# An antibody Fv against a bacterial polymer-forming cytoskeletal protein

The starting design was an antibody Fv whose VH and VL domains together cradled the C-terminal end of its target, a bacterial polymer-forming cytoskeletal protein. Every structure and binding change described here was computed by a model, not seen in an experiment.

Target: MQPSIGPESQKFSLFGKGSKIKGTFYLKGVTRLSSIVEGEIIMEDDEDLSIEREGEVKGLIKCFNLNIYGKLEGEIEARGKVTIYPSATFLGKINAQSISIHPGAQINMEGHTLL

Starting design: VH: EVQLVQSGAEVKKPGSSVKVSCKASGGTFSTYFTNWVRQAPGQGLEWMGGILANAGFTNYAQKFQGRVTITADESTSTAYMELSSLRSEDTAVYFCARPEVSYKEIKIIWGQGTMVTVSS VL: QSVLTQPPSASGTPGLRVTISCSGSSSNIGRGFVNWYQHLPGTAPKLLIHSNSKRPSGVPDRFSGSKSGTSASLAISGLQSEDEADYYCAANDSSEWANVFGGGTKLTVL

This is the structural model for those sequences.
């Protein structure tokens, strides 16, 4: 019998509106970003990453699923689905297995999928 | 289960065009790229391009730019690849393929292949 | 010439282990994910490994993948006669803006 995993391990909110951070971030668990991030965000599991309406990322995202409500400039390497919501702005390159673009999103992108 | 069913084998003359269809059954069509890959006799796999139907977004390998046209019809869940100005070197099996993503799992679904023979 | 370089052939003995290499560059394997396919003549390719090292459901655990720097490797342990096939690595290439496949490795089981 394995010990149970405690309630603290997998839930988080990273940043409130107005925070700015720079660097390479290795994250686990469901992640919601409402801050400004410059650099690389690397999800180390298959949990969802969301750039919330106030969130802004410039750089590289490596993940499984990504939801974009805020702003992203750069590159996405997603192993699963990317959903770009009406409030989103995306400029850059996207590699994903599925791309859903909602009407109203402001996009200028090149898209690709890995076979 | 999603399946991809391709149109039948074709024999074509040099200089003509061929259009191969790829019909998806089941699943969501418009948010996945449908890709085209070919294999000539004695050769490896070669990616030709793909289409994301919900945005009309197409992507072509540089080698085929200007000769290949990939389209999709969302109402029938069918993608098409048309290759023009055919040469004997275009004799190959042509495959369609698309990813399928479910909860934390990735599959790549392939059609059965379509043999296109280009000969005088 | 393939953007990804594989040995054109490999051989192995039943029950033993064989590896197949795939050499790329910083614009493909070095920055992204590698997939591996098994291809039997007359059939569609079958995905064996995605995301460098992950097996889709239904793929035996004797198939494993790894990546280091700009190179990737497929390993097959407990080699069986039905493993005789062509094997391809695949990646996106940012300079070609394309999916690229290795040239393929024909595996013979002796």

Residues are numbered sequentially along each chain, not by an antibody scheme. Binder residues are marked VH or VL.

VH Thr31 hydrogen-bonded to the target strand at Ser98 and Ile99, while CDR-H3 lay over target Phe64 and Gln97. The target's tail, His112 to Leu115, ran between the two domains. CDR-L1 faced a charged patch formed by target Lys62, Glu75, Glu77 and Arg79.

Each mutant was made from the best design so far, the parent sequence, and compared with it.

## The target's strand edge and tail

The first mutant combined VH Y32L + L52Y with VL N35M + A90F, and predicted affinity fell sharply. In the parent sequence, VH Tyr32 and Leu52 rested against target Ser98 and Ile99, and VL Asn35 hydrogen-bonded to the backbone of target Leu115, which VL Ala90 grazed. The mutant could not be placed reliably. Crowding around the tail is plausible, but no single replacement can be blamed.

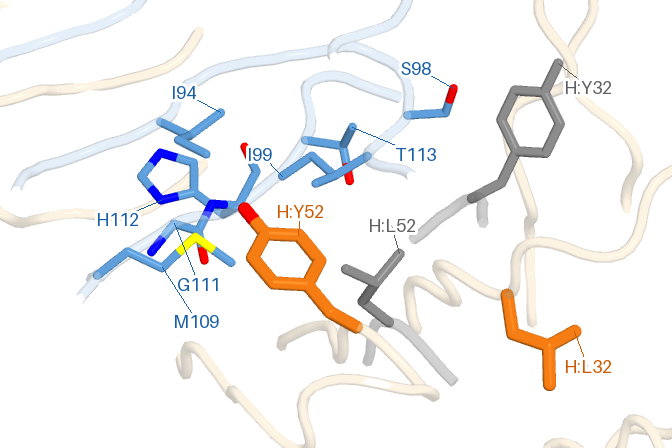
VH L52Y + Y32L near target Ser98 and Ile99, with old side chains in gray, new ones in orange and target residues in blue. Dashes in these pictures mark polar contacts in a single prediction; the discussion ignores those that don't recur across predictions.

VH N35S + F57W left predicted affinity about level. VH Ser35 still touched target Leu115. Where VH Phe57 had met target Glu110 and Gly111, tryptophan also reached Ile94, Ile99, Ile101 and Met109, although VH Phe33 lost target Ile99. The wider hydrophobic footprint brought no net gain in this pair, and the parent sequence stayed.

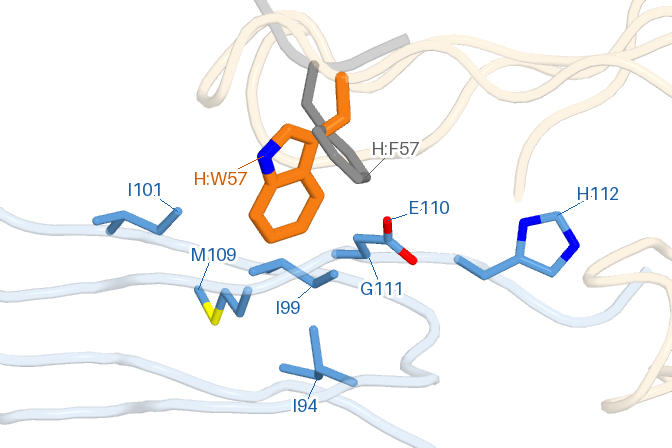
VH F57W with target Ile94, Ile99, Ile101 and Met109 to His112.

VH T31Y made a poorer predicted binder. Threonine had hydrogen-bonded to target Ser98 and paired backbone to backbone with Ile99, whereas tyrosine merely leaned on Ser100. A small hydroxyl-bearing residue probably lets the loop come close enough to pair with the strand. The replacement was dropped.

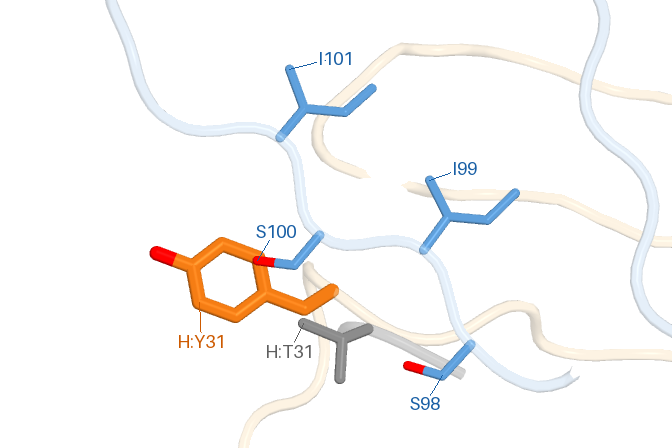
VH T31Y beside target Ser98 to Ile101.

With VH N35G, the Fv was far less likely to bind, by the model, and was set aside. Asparagine had supported target Leu115, and with glycine no dependable arrangement emerged. Since serine had been tolerated alongside VH F57W, the position may need some side chain, to line the pocket or steady the fold, without needing an amide.

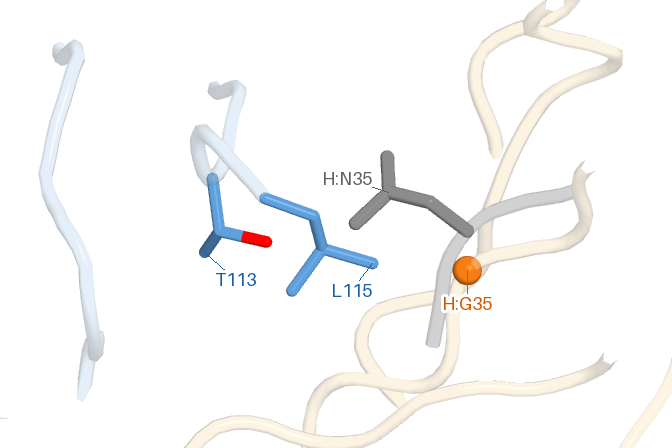
VH N35G near target Thr113 and Leu115.

Predicted affinity rose with VH E100D + VL N99T. VH position 100 had no lasting target contact before or after. VL Asn99 had hydrogen-bonded to the backbone of target Thr113 and Leu115. Threonine kept the Thr113 bond and exchanged the Leu115 contacts for hydrogen bonds to His112, while VH Ala97 now met Leu115. A better hold on the tail is a reasonable explanation, though neither replacement was tested alone. Both entered the parent sequence.

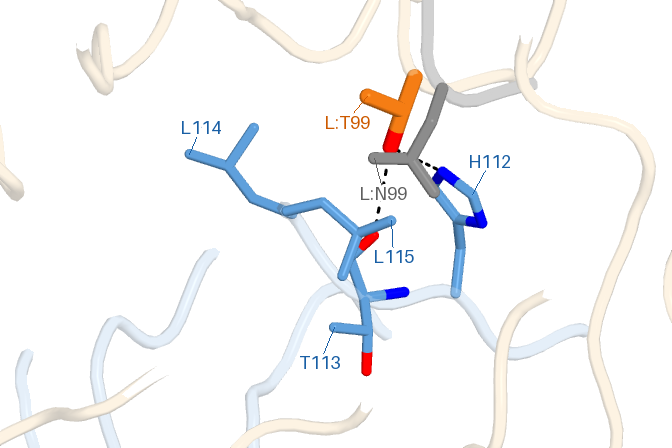
VL N99T along target His112 to Leu115.

## The hydrophobic patch under CDR-H2

VH F57I gave a better predicted binder and was carried forward. In the current parent sequence, the phenylalanine only brushed target Met109. Isoleucine settled against it, although VH Phe33 lost target Thr113. Considering the earlier tryptophan, a close fit to the methionine seems to matter more here than the area covered.

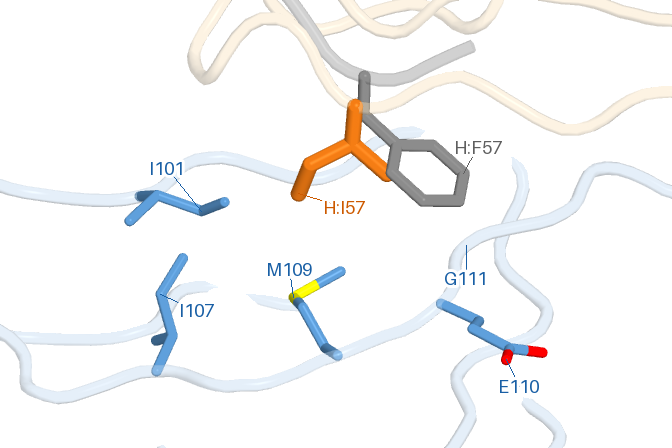
VH F57I with target Ile101, Ile107 and Met109 to Gly111.

For VH L52E + VL G32R, predicted affinity fell. VL Gly32 had scarcely reached target Glu77, and arginine formed salt bridges with both Glu75 and Glu77. VH Glu52, however, put a carboxylate against target Ile99, where leucine had been, and VH Thr31 lost its nonpolar contact with that residue. The cost of shielding a charge from water may have outweighed the salt bridges. Neither replacement was kept.

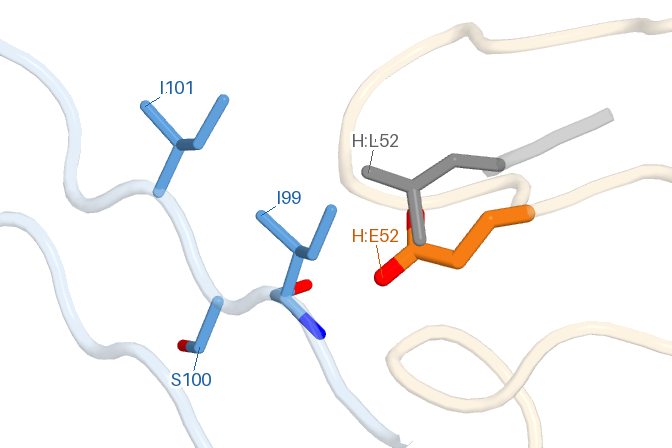
VH L52E beside target Ile99, Ser100 and Ile101.

## The CDR3 loops

By the model, VH P99G was more likely to bind. Proline had touched target Gln97 and Thr113, while glycine only skimmed Gln97. The gains lay nearby: VH Val101 picked up target Phe64 and Gly80, and VH Phe33 recovered Thr113. Removing the rigid ring may have let CDR-H3 settle more closely. Glycine joined the parent sequence.

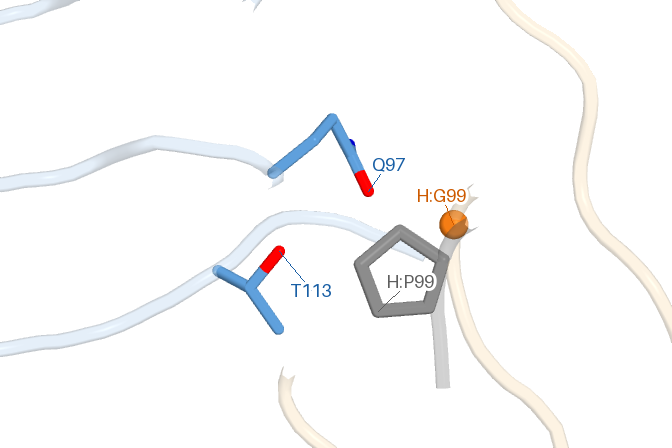
VH P99G near target Gln97 and Thr113.

VL N92S was an equally good predicted binder, or nearly so. Serine preserved asparagine's hydrogen bonds to target Asn95 and His112, but gave up the Thr113 backbone bond and the Leu114 contact. Perhaps in compensation, VL Thr99 bonded to the backbone of target Leu115 and VL Trp97 reached Ile94. The parent sequence retained asparagine.

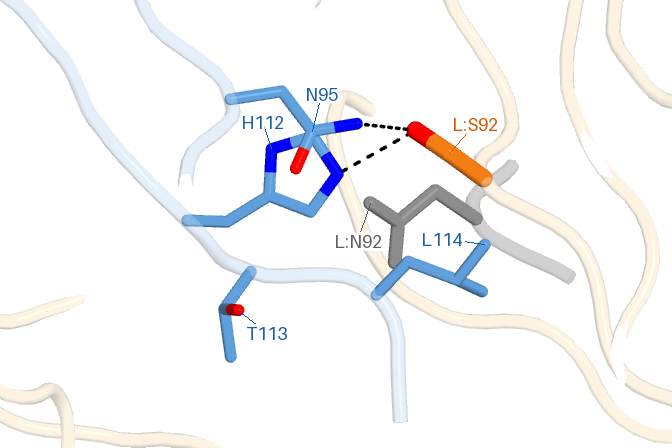
VL N92S with target Asn95, His112, Thr113 and Leu114.

## The charged patch facing VL

Combining VH N35S with VL R31K + F33Y + N35D lowered predicted affinity steeply. VL Lys31 kept arginine's salt bridge to target Glu75 but not to Glu77. VL Tyr33 spread beyond target Arg79 to Lys62 and Glu77. VL Asp35 paired with target Arg79, abandoning asparagine's hold on Leu114 and Leu115, and VH Ser35 only grazed the tail. Loosening that tail from both sides is a likely cause, though the replacements cannot be separated. The mutant was discarded.

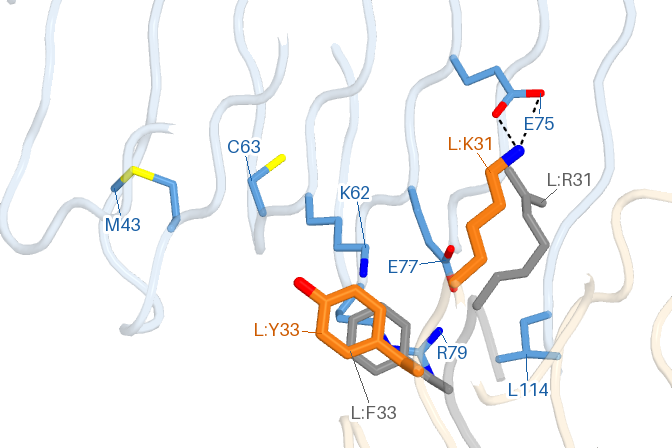
VL F33Y + R31K facing target Lys62, Glu75, Glu77 and Arg79.

VL F33L + S51N was also a much poorer predicted binder. VL Phe33 and Ser51 had both lain against target Arg79. Leucine still did, but asparagine hardly reached it. An aromatic face may suit the flat guanidinium group better than leucine does, although such modest contact changes do not explain so large a fall. The parent sequence stood.

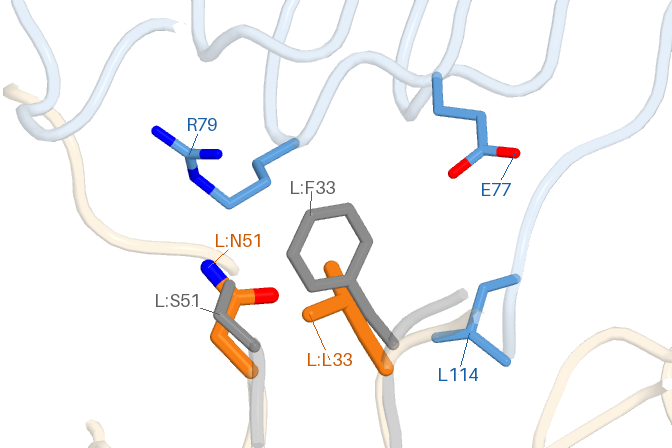
VL F33L + S51N near target Glu77, Arg79 and Leu114.

## Around target His112

The mutant VH T31H + F33R + S102G with VL N92V was much less likely to bind, by the model. VH His31 kept the backbone pairing with target Ile99 but lost threonine's bonds to Ser98. VH Arg33 bonded to the backbone of target Gly111 but lacked phenylalanine's contact with Ile99. VH Gly102 lost a faint touch on target Phe64, and VL Val92 could not reproduce asparagine's hydrogen bonds to Asn95, His112 and Thr113. These losses may have added up, and nothing was carried forward.

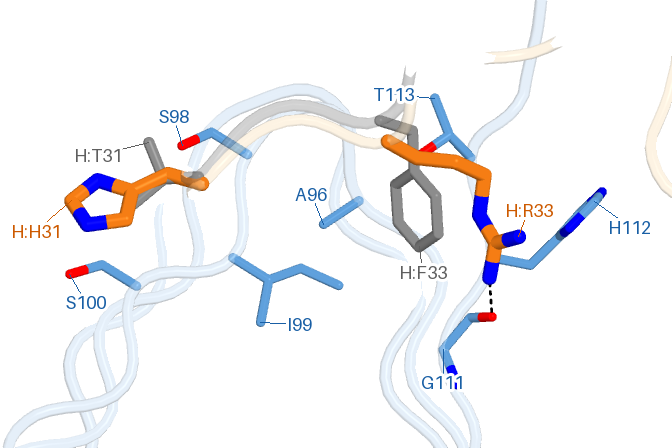
VH F33R + T31H with target Ser98 to Ser100 and Gly111 to Thr113.

A large drop in predicted affinity followed VL K54R + A91F + N92E + A98H. Previously, VL Lys54 had formed a salt bridge with target Asp46, VL Asn92 had hydrogen-bonded to the tail, and the VL alanines had sat just within reach of Leu114 and His112. The model found no trustworthy placement for this mutant, so added bulk and charge beside the tail remain only suspects. The parent sequence was unchanged.

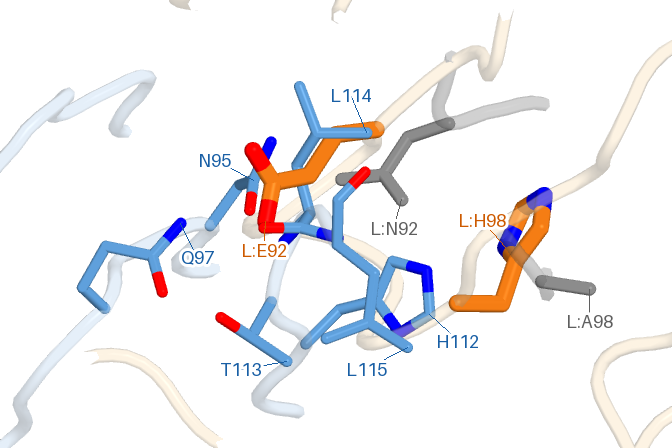
VL N92E + A98H, laid onto the parent sequence's pose, near target Asn95, Gln97 and His112 to Leu115.

## The rim at CDR-L1 and CDR-H3

VH S102E with VL G32H + F33Y + S53N raised predicted affinity. VL Gly32 had made no steady contact, whereas histidine lay against target Glu77 and hydrogen-bonded to it. VL Tyr33 added Glu77 to phenylalanine's contact with Arg79. Neither VH Glu102 nor VL Asn53 engaged the target steadily. At target Asp46, VL Lys54 lost its salt bridge and VH Lys104 gained a backbone hydrogen bond.

The polar rings at Glu77 may explain the gain, but tyrosine had also appeared in a much poorer predicted binder, so the credit belongs to the set. All four replacements entered the parent sequence.

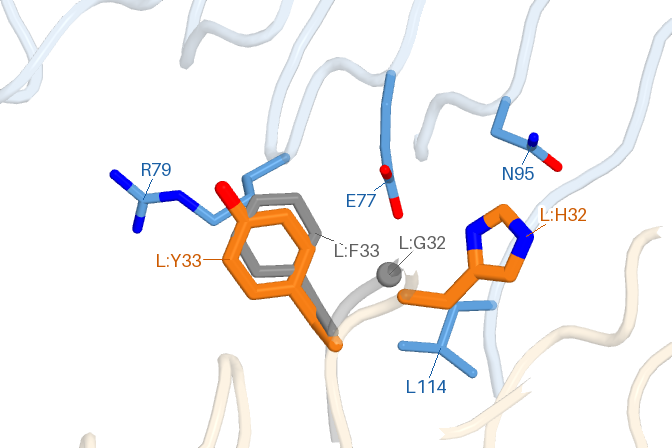
VL F33Y + G32H with target Glu77, Arg79, Asn95 and Leu114.

VH V101I hardly moved predicted affinity. Like valine, isoleucine touched target Gly80, Lys81 and Gln97, but it lost Phe64, while VL Ser51 regained Arg79. The extra carbon apparently offered no advantage, and valine stayed.

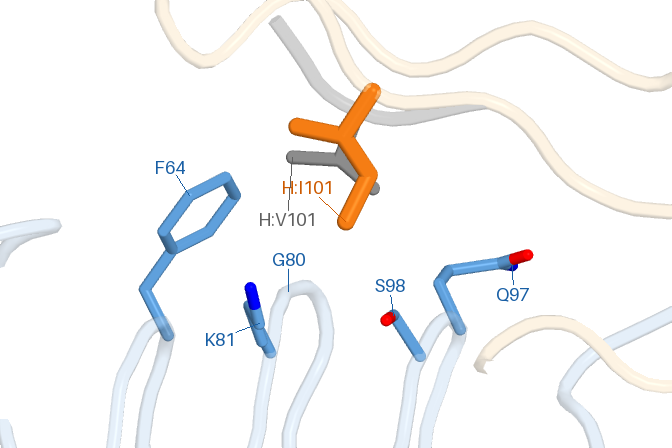
VH V101I among target Phe64, Gly80, Lys81, Gln97 and Ser98.

## What this target wants

The best design carried VH F57I + P99G + E100D + S102E and VL G32H + F33Y + S53N + N99T. It was a far better predicted binder than the start, with a confidently modelled interface.

Final design: VH: EVQLVQSGAEVKKPGSSVKVSCKASGGTFSTYFTNWVRQAPGQGLEWMGGILANAGITNYAQKFQGRVTITADESTSTAYMELSSLRSEDTAVYFCARGDVEYKEIKIIWGQGTMVTVSS VL: QSVLTQPPSASGTPGLRVTISCSGSSSNIGRHYVNWYQHLPGTAPKLLIHSNNKRPSGVPDRFSGSKSGTSASLAISGLQSEDEADYYCAANDSSEWATVFGGGTKLTVL

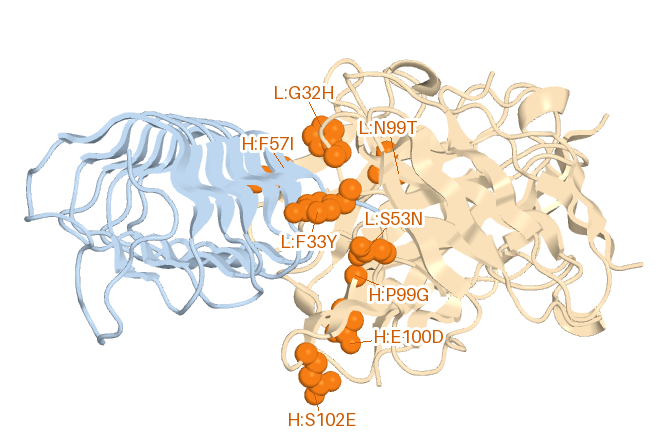
The whole final complex, with the target pale blue, the binder pale orange and side chains that differ from the start as orange spheres.

The predictions favored holding the target's tail, His112 to Leu115, with small, neutral hydrogen-bonding residues: asparagine at VL 35, asparagine or serine at VL 92, and threonine at VL 99. VH Asn35 supported target Leu115, and VH Phe33 and VL Trp97 flanked His112.

Along the target's strand, they favored VH Thr31 bonding to Ser98 and Ile99, with aliphatic VH Leu52 and Ile57 against Ile99 and Met109. In CDR-H3, they favored glycine at VH 99 and accepted valine or isoleucine at VH 101. At the charged patch, the preferred combination was VL Arg31, His32 and Tyr33, facing target Glu75, Glu77 and Arg79.

The predictions argued against glycine at VH 35 and a bulky ring at VH 31. Less certainly, because the replacements came in groups, they disfavored charge against target Ile99, bulk or acidic residues around the tail, and losing the aromatic ring over Arg79. Added contacts, even salt bridges, did not reliably raise predicted affinity.